Q: What surface of the target does the binder cover?

A: A patch of short helices and cysteine-bearing loops on a 4Fe-4S ferredoxin-type domain-containing protein from Pseudomonadota. It mixes leucines, valines and prolines with charged side chains and exposed backbone. All structures and outcomes here are computed, and none has been tested by experiment.

Q: We start from these sequences.

Target: MQLGFYFDASACTGCKTCVIACKDRHDHPVGVNFRRVMHHEGGRWEPHPARPGVWTPQVYAYSISVSCNHCAAPVCMEVCPAGAIRKNEHGLVLVDQELCLGCRLCKSCPYDAPQFNEKRGVMTLCDGCAGDAQPACVAACPQRALAFGDIGALKTKHGAVSGIEPLPDPRLTLPSLVITPHRHSPLSRDPS

Binder, 63 residues: MSMTLKEILELIDEVDTDGAYELIKYAYKNLDVDDVRAIYRDVFKSFSERQFIKELRRKKRGR

Modelled complex:
Amino acid sequence: MQLGFYFDASACTGCKTCVIACKDRHDHPVGVNFRRVMHHEGGRWEPHPARPGVWTPQVYAYSISVSCNHCAAPVCMEVCPAGAIRKNEHGLVLVDQELCLGCRLCKSCPYDAPQFNEKRGVMTLCDGCAGDAQPACVAACPQRALAFGDIGALKTKHGAVSGIEPLPDPRLTLPSLVITPHRHSPLSRDPS
Amino acid sequence: MSMTLKEILELIDEVDTDGAYELIKYAYKNLDVDDVRAIYRDVFKSFSERQFIKELRRKKRGR
Repeated sequence: MQLGFYFDASACTGCKTCVIACKDRHDHPVGVNFRRVMHHEGGRWEPHPARPGVWTPQVYAYSISVSCNHCAAPVCMEVCPAGAIRKNEHGLVLVDQELCLGCRLCKSCPYDAPQFNEKRGVMTLCDGCAGDAQPACVAACPQRALAFGDIGALKTKHGAVSGIEPLPDPRLTLPSLVITPHRHSPLSRDPS
Repeated sequence: MSMTLKEILELIDEVDTDGAYELIKYAYKNLDVDDVRAIYRDVFKSFSERQFIKELRRKKRGR
């Protein structure tokens, strides 16, 4: 079994309610964010093809909510010198805080997902809100743009896209993530 | 012109942790997946060894 997230880039408004809900659920201090919202802009102004001196906007923007993707090939686990980062029986990538050295090598994650807790001197990761019926970020989204569940089921329901600009190439870590693209989002290359 | 895998691997032994993260972030945007994963292996070797030694020295000085 591999749990993971679904994100609907076509529905997300960038409101950051998911970020606040995650911080409240985990009692995060300032500067610690398991989930964050990124804004991406692209395109350019182009000359009107028929009207000299007139410019048309060919610009786009969308938001992406991103957290630890509990990857199938997690580089954070590969680089940990203490063996403190492991996948559990549900496929979640977690930090054993008793083993963690606080070296921060896992900050090399292409999603920048591991968060250092200064008070405890250890790295921390999203745990899928273990013990709850669903993650706080999922429950809080007013657009219902997030879901959490078996990644195979999410792929069956929503398709197999796991990366849109500016997210990293999904082949790097094989993220447990399914995305409905925004209509303007450039897709990552085919990961399969 | 972009940096090659060889150039990044040569620099990564010369930089501190922040410099290594900047080189890795550059690589995400500019190199093939296989090359990026080679950098992760080298970063692990180099920084893991330094962090382990630093922890041993901290425990020896103790207190």

How do they meet?

A: The binder's second helix lies against target Lys107, Ser108 and Pro110, its third runs from target Leu172 past Val79 to Pro81, and its fourth reaches target Cys103. Every substitution is in the binder, and each variant is compared with the reference, the best design so far.

Q: Tyr28 hydrogen-bonds to the target's Ser108 backbone, Val33 rests on target Asp169, Arg171 and Leu172, and Arg37 forms a salt bridge with target Glu78. How do Tyr28 to Arg, Val33 to Tyr and Arg37 to Ile together affect recognition?

A: Predicted recognition suffers, and no reliable binding arrangement emerges. Isoleucine cannot form the salt bridge, but any of the three could be responsible.

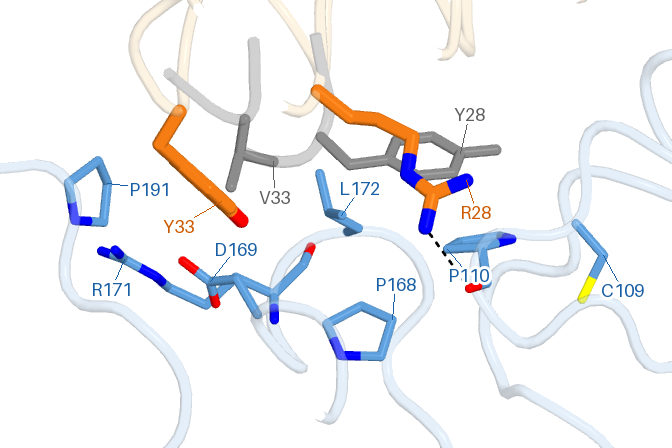
Val33 to Tyr and Tyr28 to Arg near target Pro110, Asp169, Arg171 and Leu172, with old side chains gray, new ones orange and target residues blue. In every panel, a dashed line is a polar contact in that particular model; a bond that most other predictions lack is treated as absent in the text.

Q: Gain, loss or no change from Val33 to Asn, beside target Asp169, Arg171 and Leu172?

A: A predicted loss, with the binder's placement uncertain. Polar asparagine probably suits the leucine less well than valine does.

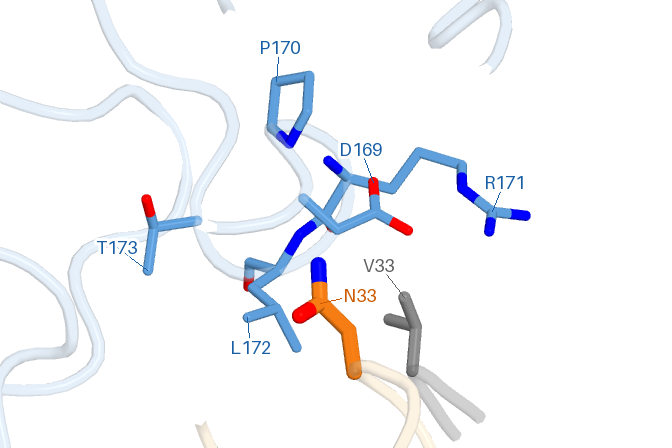
Val33 to Asn, laid onto the earlier design's pose, near target Asp169, Arg171 and Leu172.

Q: Val36 touches target Leu172, Arg41 grazes target Glu78, and Phe44 covers target Glu78 through Pro81. Do Val36 to Ala, Arg41 to Leu and Phe44 to Leu make the binder stick better?

A: No, predicted binding is worse, and the model finds no convincing fit. Shrinking two hydrophobic contacts may be the cost, though the three effects cannot be separated.

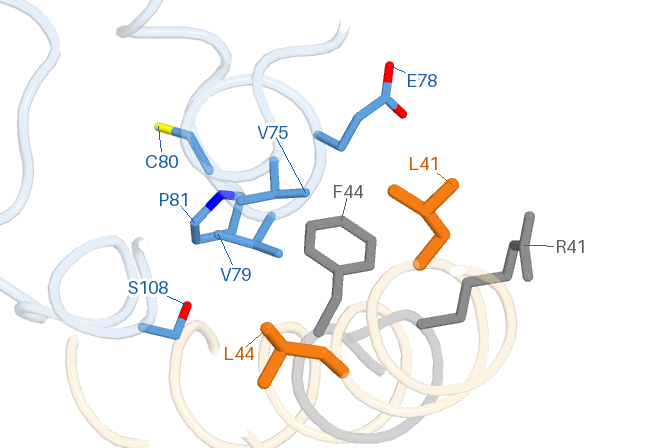
Phe44 to Leu and Arg41 to Leu near target Glu78, Val79 and Pro81.

Q: Ile24 only brushes target Ser108. True or false: Ile24 to Val would outperform the reference.

A: False, the two are predicted to roughly tie, although the variant's placement is uncertain. Removing one carbon from a marginal contact probably matters little.

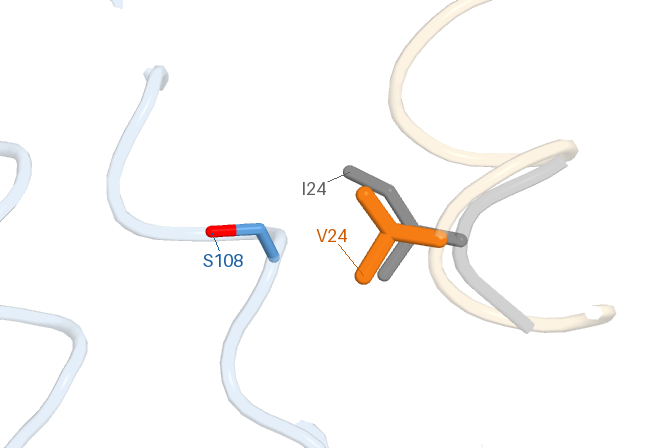
Ile24 to Val beside target Ser108.

Q: Phe47 leans on target Leu105. What does Phe47 to Arg do to recognition?

A: Recognition suffers in the prediction, which gives no dependable pose. A charged group is probably a poor replacement for a nonpolar ring against leucine.

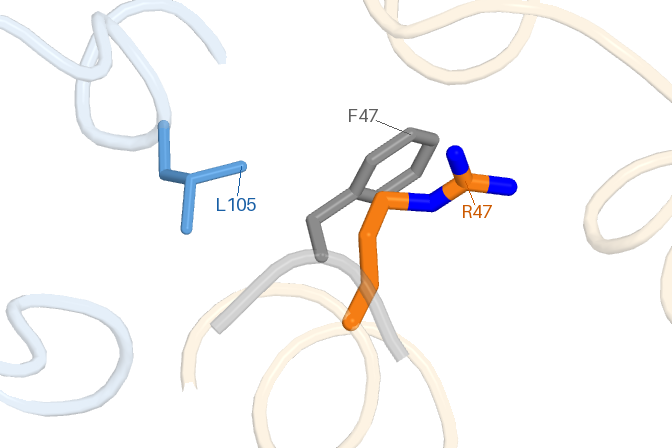
Phe47 to Arg beside target Leu105.

Q: Arg37 pairs with target Glu78, while Val43 and Glu55 skim target Leu105 and Leu101, respectively. Gain, loss or no change from Arg37 to Glu, Val43 to Tyr and Glu55 to Arg?

A: A computed loss, without a settled arrangement. Glutamate facing target Glu78 could turn attraction into repulsion, but that substitution is not isolated.

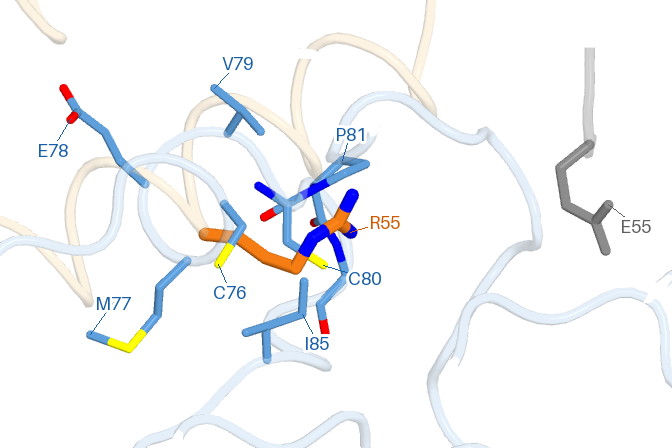
Glu55 to Arg, laid onto the earlier design's pose, with target Glu78 through Ala82.

Q: Does Val33 to Tyr alone, against target Asp169, Arg171 and Leu172, make the binder stick better?

A: No, binding is predicted to worsen, and the pose is unreliable. Since asparagine also loses, this spot seems to prefer a compact, nonpolar side chain.

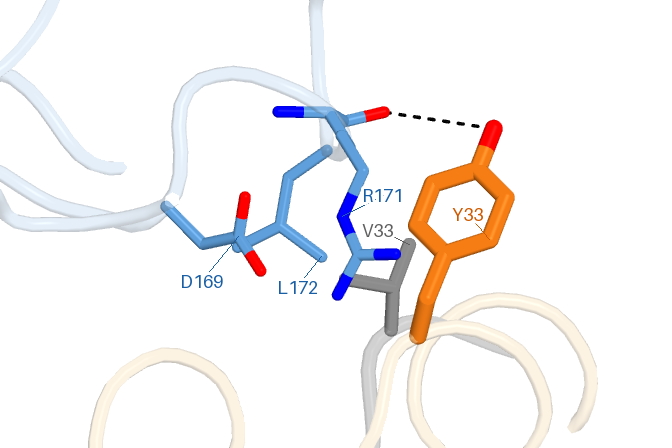
Val33 to Tyr near target Asp169, Arg171 and Leu172.

Q: Thr17, in the second helix, has no consistent target contact. True or false: Thr17 to Ala would outperform the reference.

A: True, by a large predicted margin, and it becomes the reference. Ala17 lightly touches target Cys103 and Leu105, and the binder shifts: Arg37 gains packing against target Val75 and Leu172, and Ile53 against target Pro81. Alanine is smaller and favors helices more than threonine, so it may let the binder seat better.

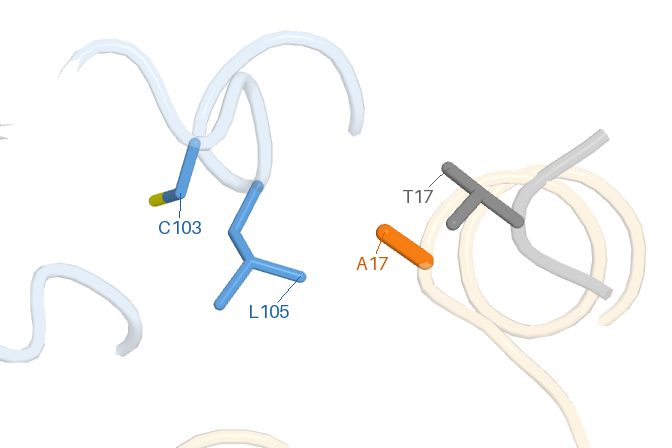
Thr17 to Ala near target Cys103 and Leu105.

Q: Tyr21 lies on target Lys107 and Ser108, Val33 on target Asp169, Arg171 and Leu172, and Phe47 on target Leu105. How do Tyr21 to Ser, Val33 to Met and Phe47 to Leu affect recognition?

A: Predicted recognition suffers badly, and no trustworthy pose remains. Losing two aromatic rings may strip away packing, though the longer methionine could also contribute.

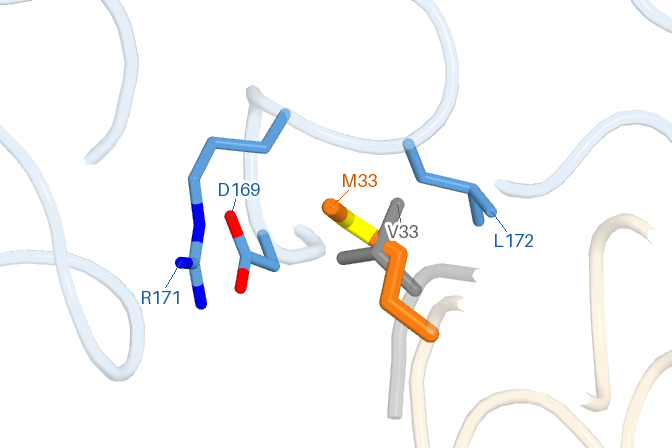
Val33 to Met near target Asp169, Arg171 and Leu172.

Q: Gain, loss or no change from Tyr21 to Leu, where the ring meets target Lys107 and Ser108?

A: A predicted gain, making this the reference. Leu21 touches the same two residues, so the contacts do not explain it. A medium-sized aliphatic side chain may simply fit more comfortably.

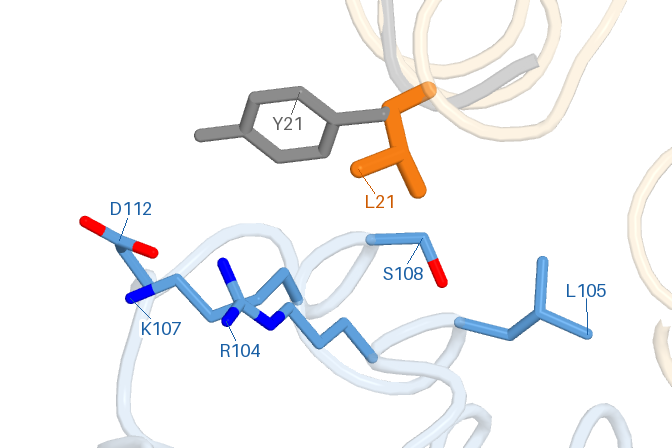
Tyr21 to Leu near target Leu105, Lys107 and Ser108.

Q: Val43 just reaches target Val79 and Leu105. Does Val43 to Ile make the binder stick better?

A: No, modelled binding stays roughly where it was, and the reference stands. Ile43 sits more firmly on target Val79, apparently too small a difference to matter.

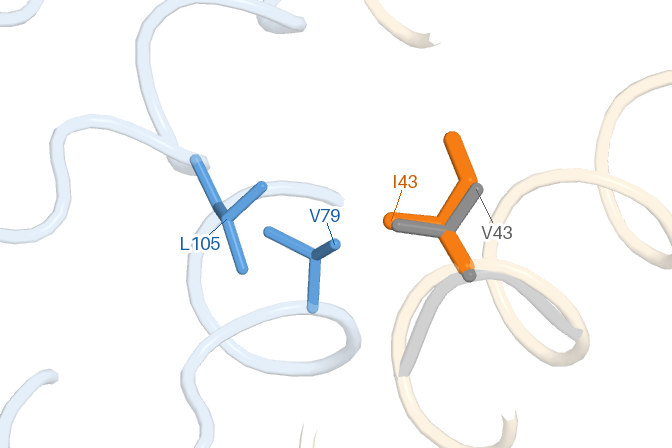
Val43 to Ile near target Val79 and Leu105.

Q: Tyr28 now rests on target Pro110, Val43 grazes target Val79 and Leu105, and Arg57 touches target Leu101 and hydrogen-bonds to the target's Pro81 backbone. True or false: Tyr28 to Gln, Val43 to Ile and Arg57 to Ile would together outperform the reference.

A: True, as predicted here, and all three carry forward. Gln28 keeps the proline contact and hydrogen-bonds to the target's Ser108 backbone. Ile43 meets target Val79 and Leu105, while Ile57 gives up the hydrogen bond and lies against target Ala82 and Leu101. Binder Ile53 trades target Cys103 for Leu101, and Arg37 loses its contacts with target Ala73 and Val75. Ile43 alone was neutral, so the gain probably involves the other two, but neither can be singled out.

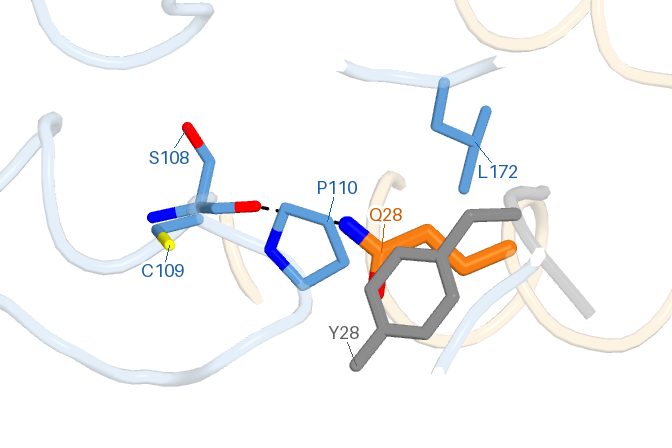
Tyr28 to Gln near target Ser108, Pro110 and Leu172.

Q: Ala20 makes glancing contact with target Leu105. What does Ala20 to Gly do to recognition?

A: Computed recognition suffers greatly. Gly20 has no lasting contact, binder Tyr40 loses target Ser108, and Phe44 loses target Glu78, although Lys60 picks up target Gln97 and Glu98. Glycine's flexibility may weaken the second helix, beyond the loss of one methyl group.

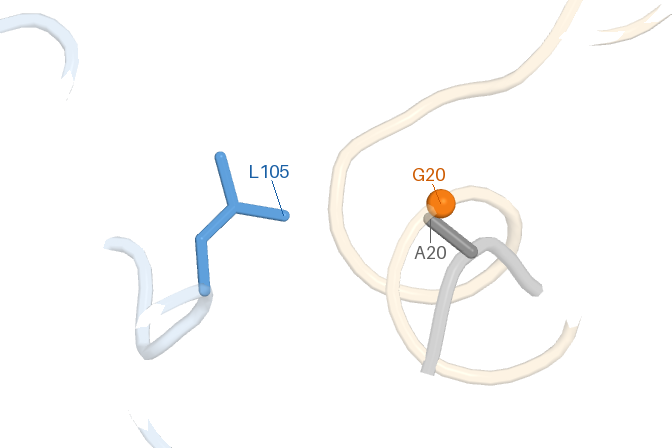
Ala20 to Gly beside target Leu105.

Q: Leu21 now sits against target Leu105, Lys107 and Ser108. Gain, loss or no change from Leu21 to Trp?

A: A predicted loss. Trp21 keeps the last two contacts, but both it and binder Ile43 lose target Leu105. Phe44 also loses target Glu78, and Ile57 target Ala82. Tyrosine trailed leucine too, suggesting that large rings fit poorly here.

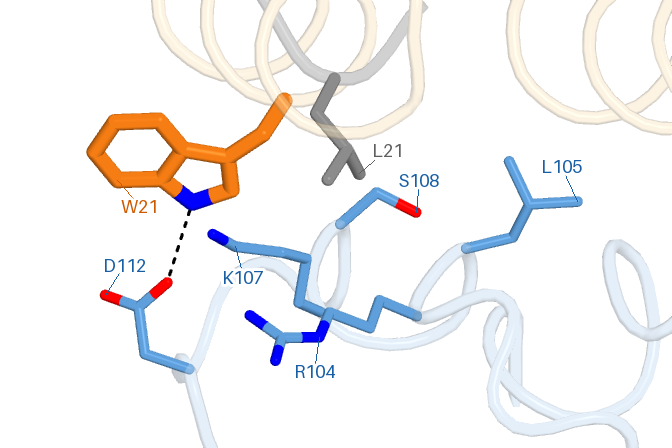
Leu21 to Trp near target Leu105, Lys107 and Ser108.

Q: Ile24 now presses on target Ser108. Does Ile24 to Ala make the binder stick better?

A: No, expected binding is about the same, so Ile24 stays. Alanine scarcely reaches the serine, and binder Tyr40 loses target Val79 and Ser108. The contacts do not explain the tie, but it agrees with the valine result.

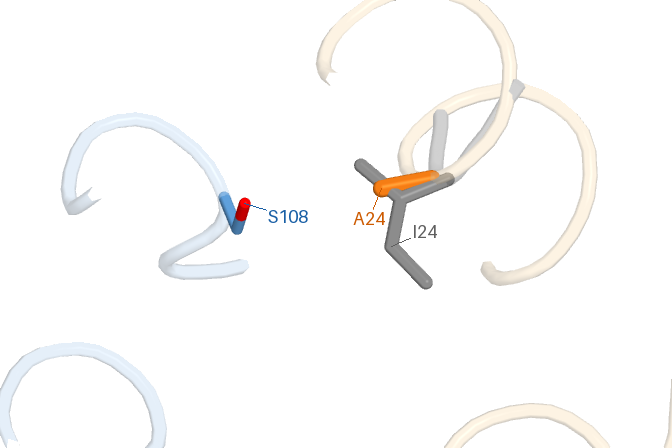
Ile24 to Ala beside target Ser108.

Q: Ser2 makes no regular contact, Leu21 touches target Leu105, Lys107 and Ser108, and Arg37 bonds to target Glu78 and the Leu172 backbone. True or false: Ser2 to His, Leu21 to Trp and Arg37 to Trp would outperform the reference.

A: False, the variant is predicted to fall far short. His2 stays clear, and Trp21 adds target Arg104. Trp37 keeps the backbone bond and lies on target Ala73, Val75 and Glu78, without the salt bridge. Binder Ile24, Val33 and Tyr40 each lose a contact. Trp21 alone costs less, so the missing charge pair plausibly deepens the loss, though it is not isolated.

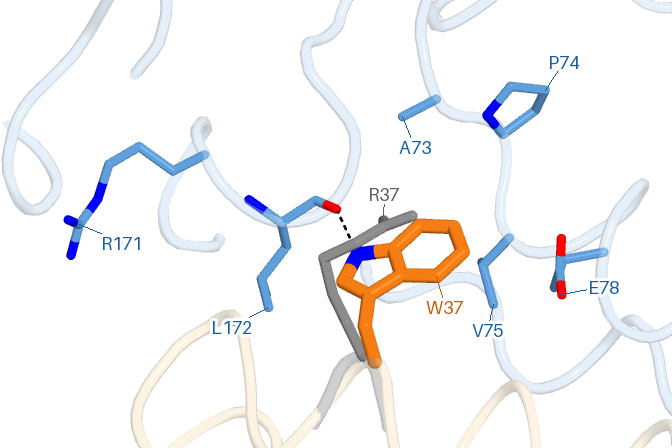
Arg37 to Trp near target Ala73, Val75, Glu78 and Leu172.

Q: Ile53 touches target Pro81 and Leu101. How does Ile53 to Tyr affect recognition?

A: Predicted recognition looks essentially the same, so Ile53 stays. Tyr53 adds target Cys103 and binder Ser48 reaches target Pro81, while Tyr40 loses its bond to target Ser108 and Phe44 loses target Glu78. These changes may cancel.

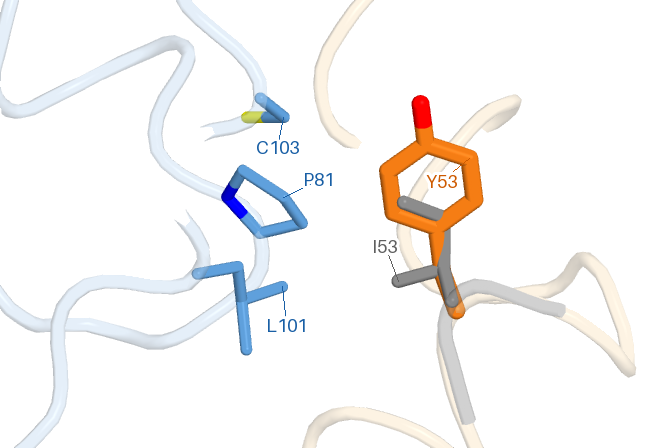
Ile53 to Tyr near target Pro81, Leu101 and Cys103.

Q: Which design comes out best overall?

A: The one carrying Thr17 to Ala, Tyr21 to Leu, Tyr28 to Gln, Val43 to Ile and Arg57 to Ile. It is predicted to bind far better than the start, with a confidently modelled interface.

Final sequence: MSMTLKEILELIDEVDADGALELIKYAQKNLDVDDVRAIYRDIFKSFSERQFIKELIRKKRGR

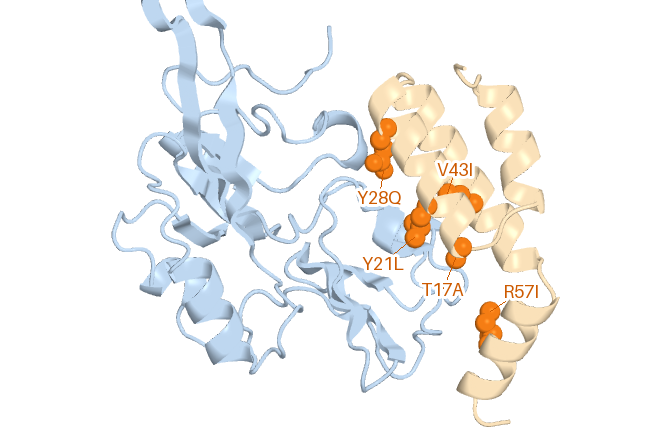
The whole final complex, with the target pale blue, the binder pale orange and side chains that differ from the start as orange spheres.

Q: What does this target want from a binder?

A: The predictions favor nonpolar cover for target Leu105: small Ala17 and Ala20, medium-sized Leu21 and aromatic Phe47. Toward target Leu172, they favor compact Val33, with Val36 alongside. Binder Tyr40, Ile43 and Phe44 cover target Val79 and its surroundings, while Ile53, Leu56 and Ile57 gather on target Leu101. The polar links run from Arg37 to target Glu78 and the Leu172 backbone, from Gln28 and Tyr40 to the target's Ser108 backbone, and from Lys60 to the target's Cys100 backbone. Several of these roles rest only on modelled contacts or combined substitutions.

Binder positions 24 and 53 tolerate the alternatives tried, and 43 accepts valine or isoleucine. The predictions disfavor glycine at 20, large rings at 21, asparagine or tyrosine at 33, and arginine at 47. They also suggest keeping the positive charge at 37, though it was only ever replaced alongside other substitutions.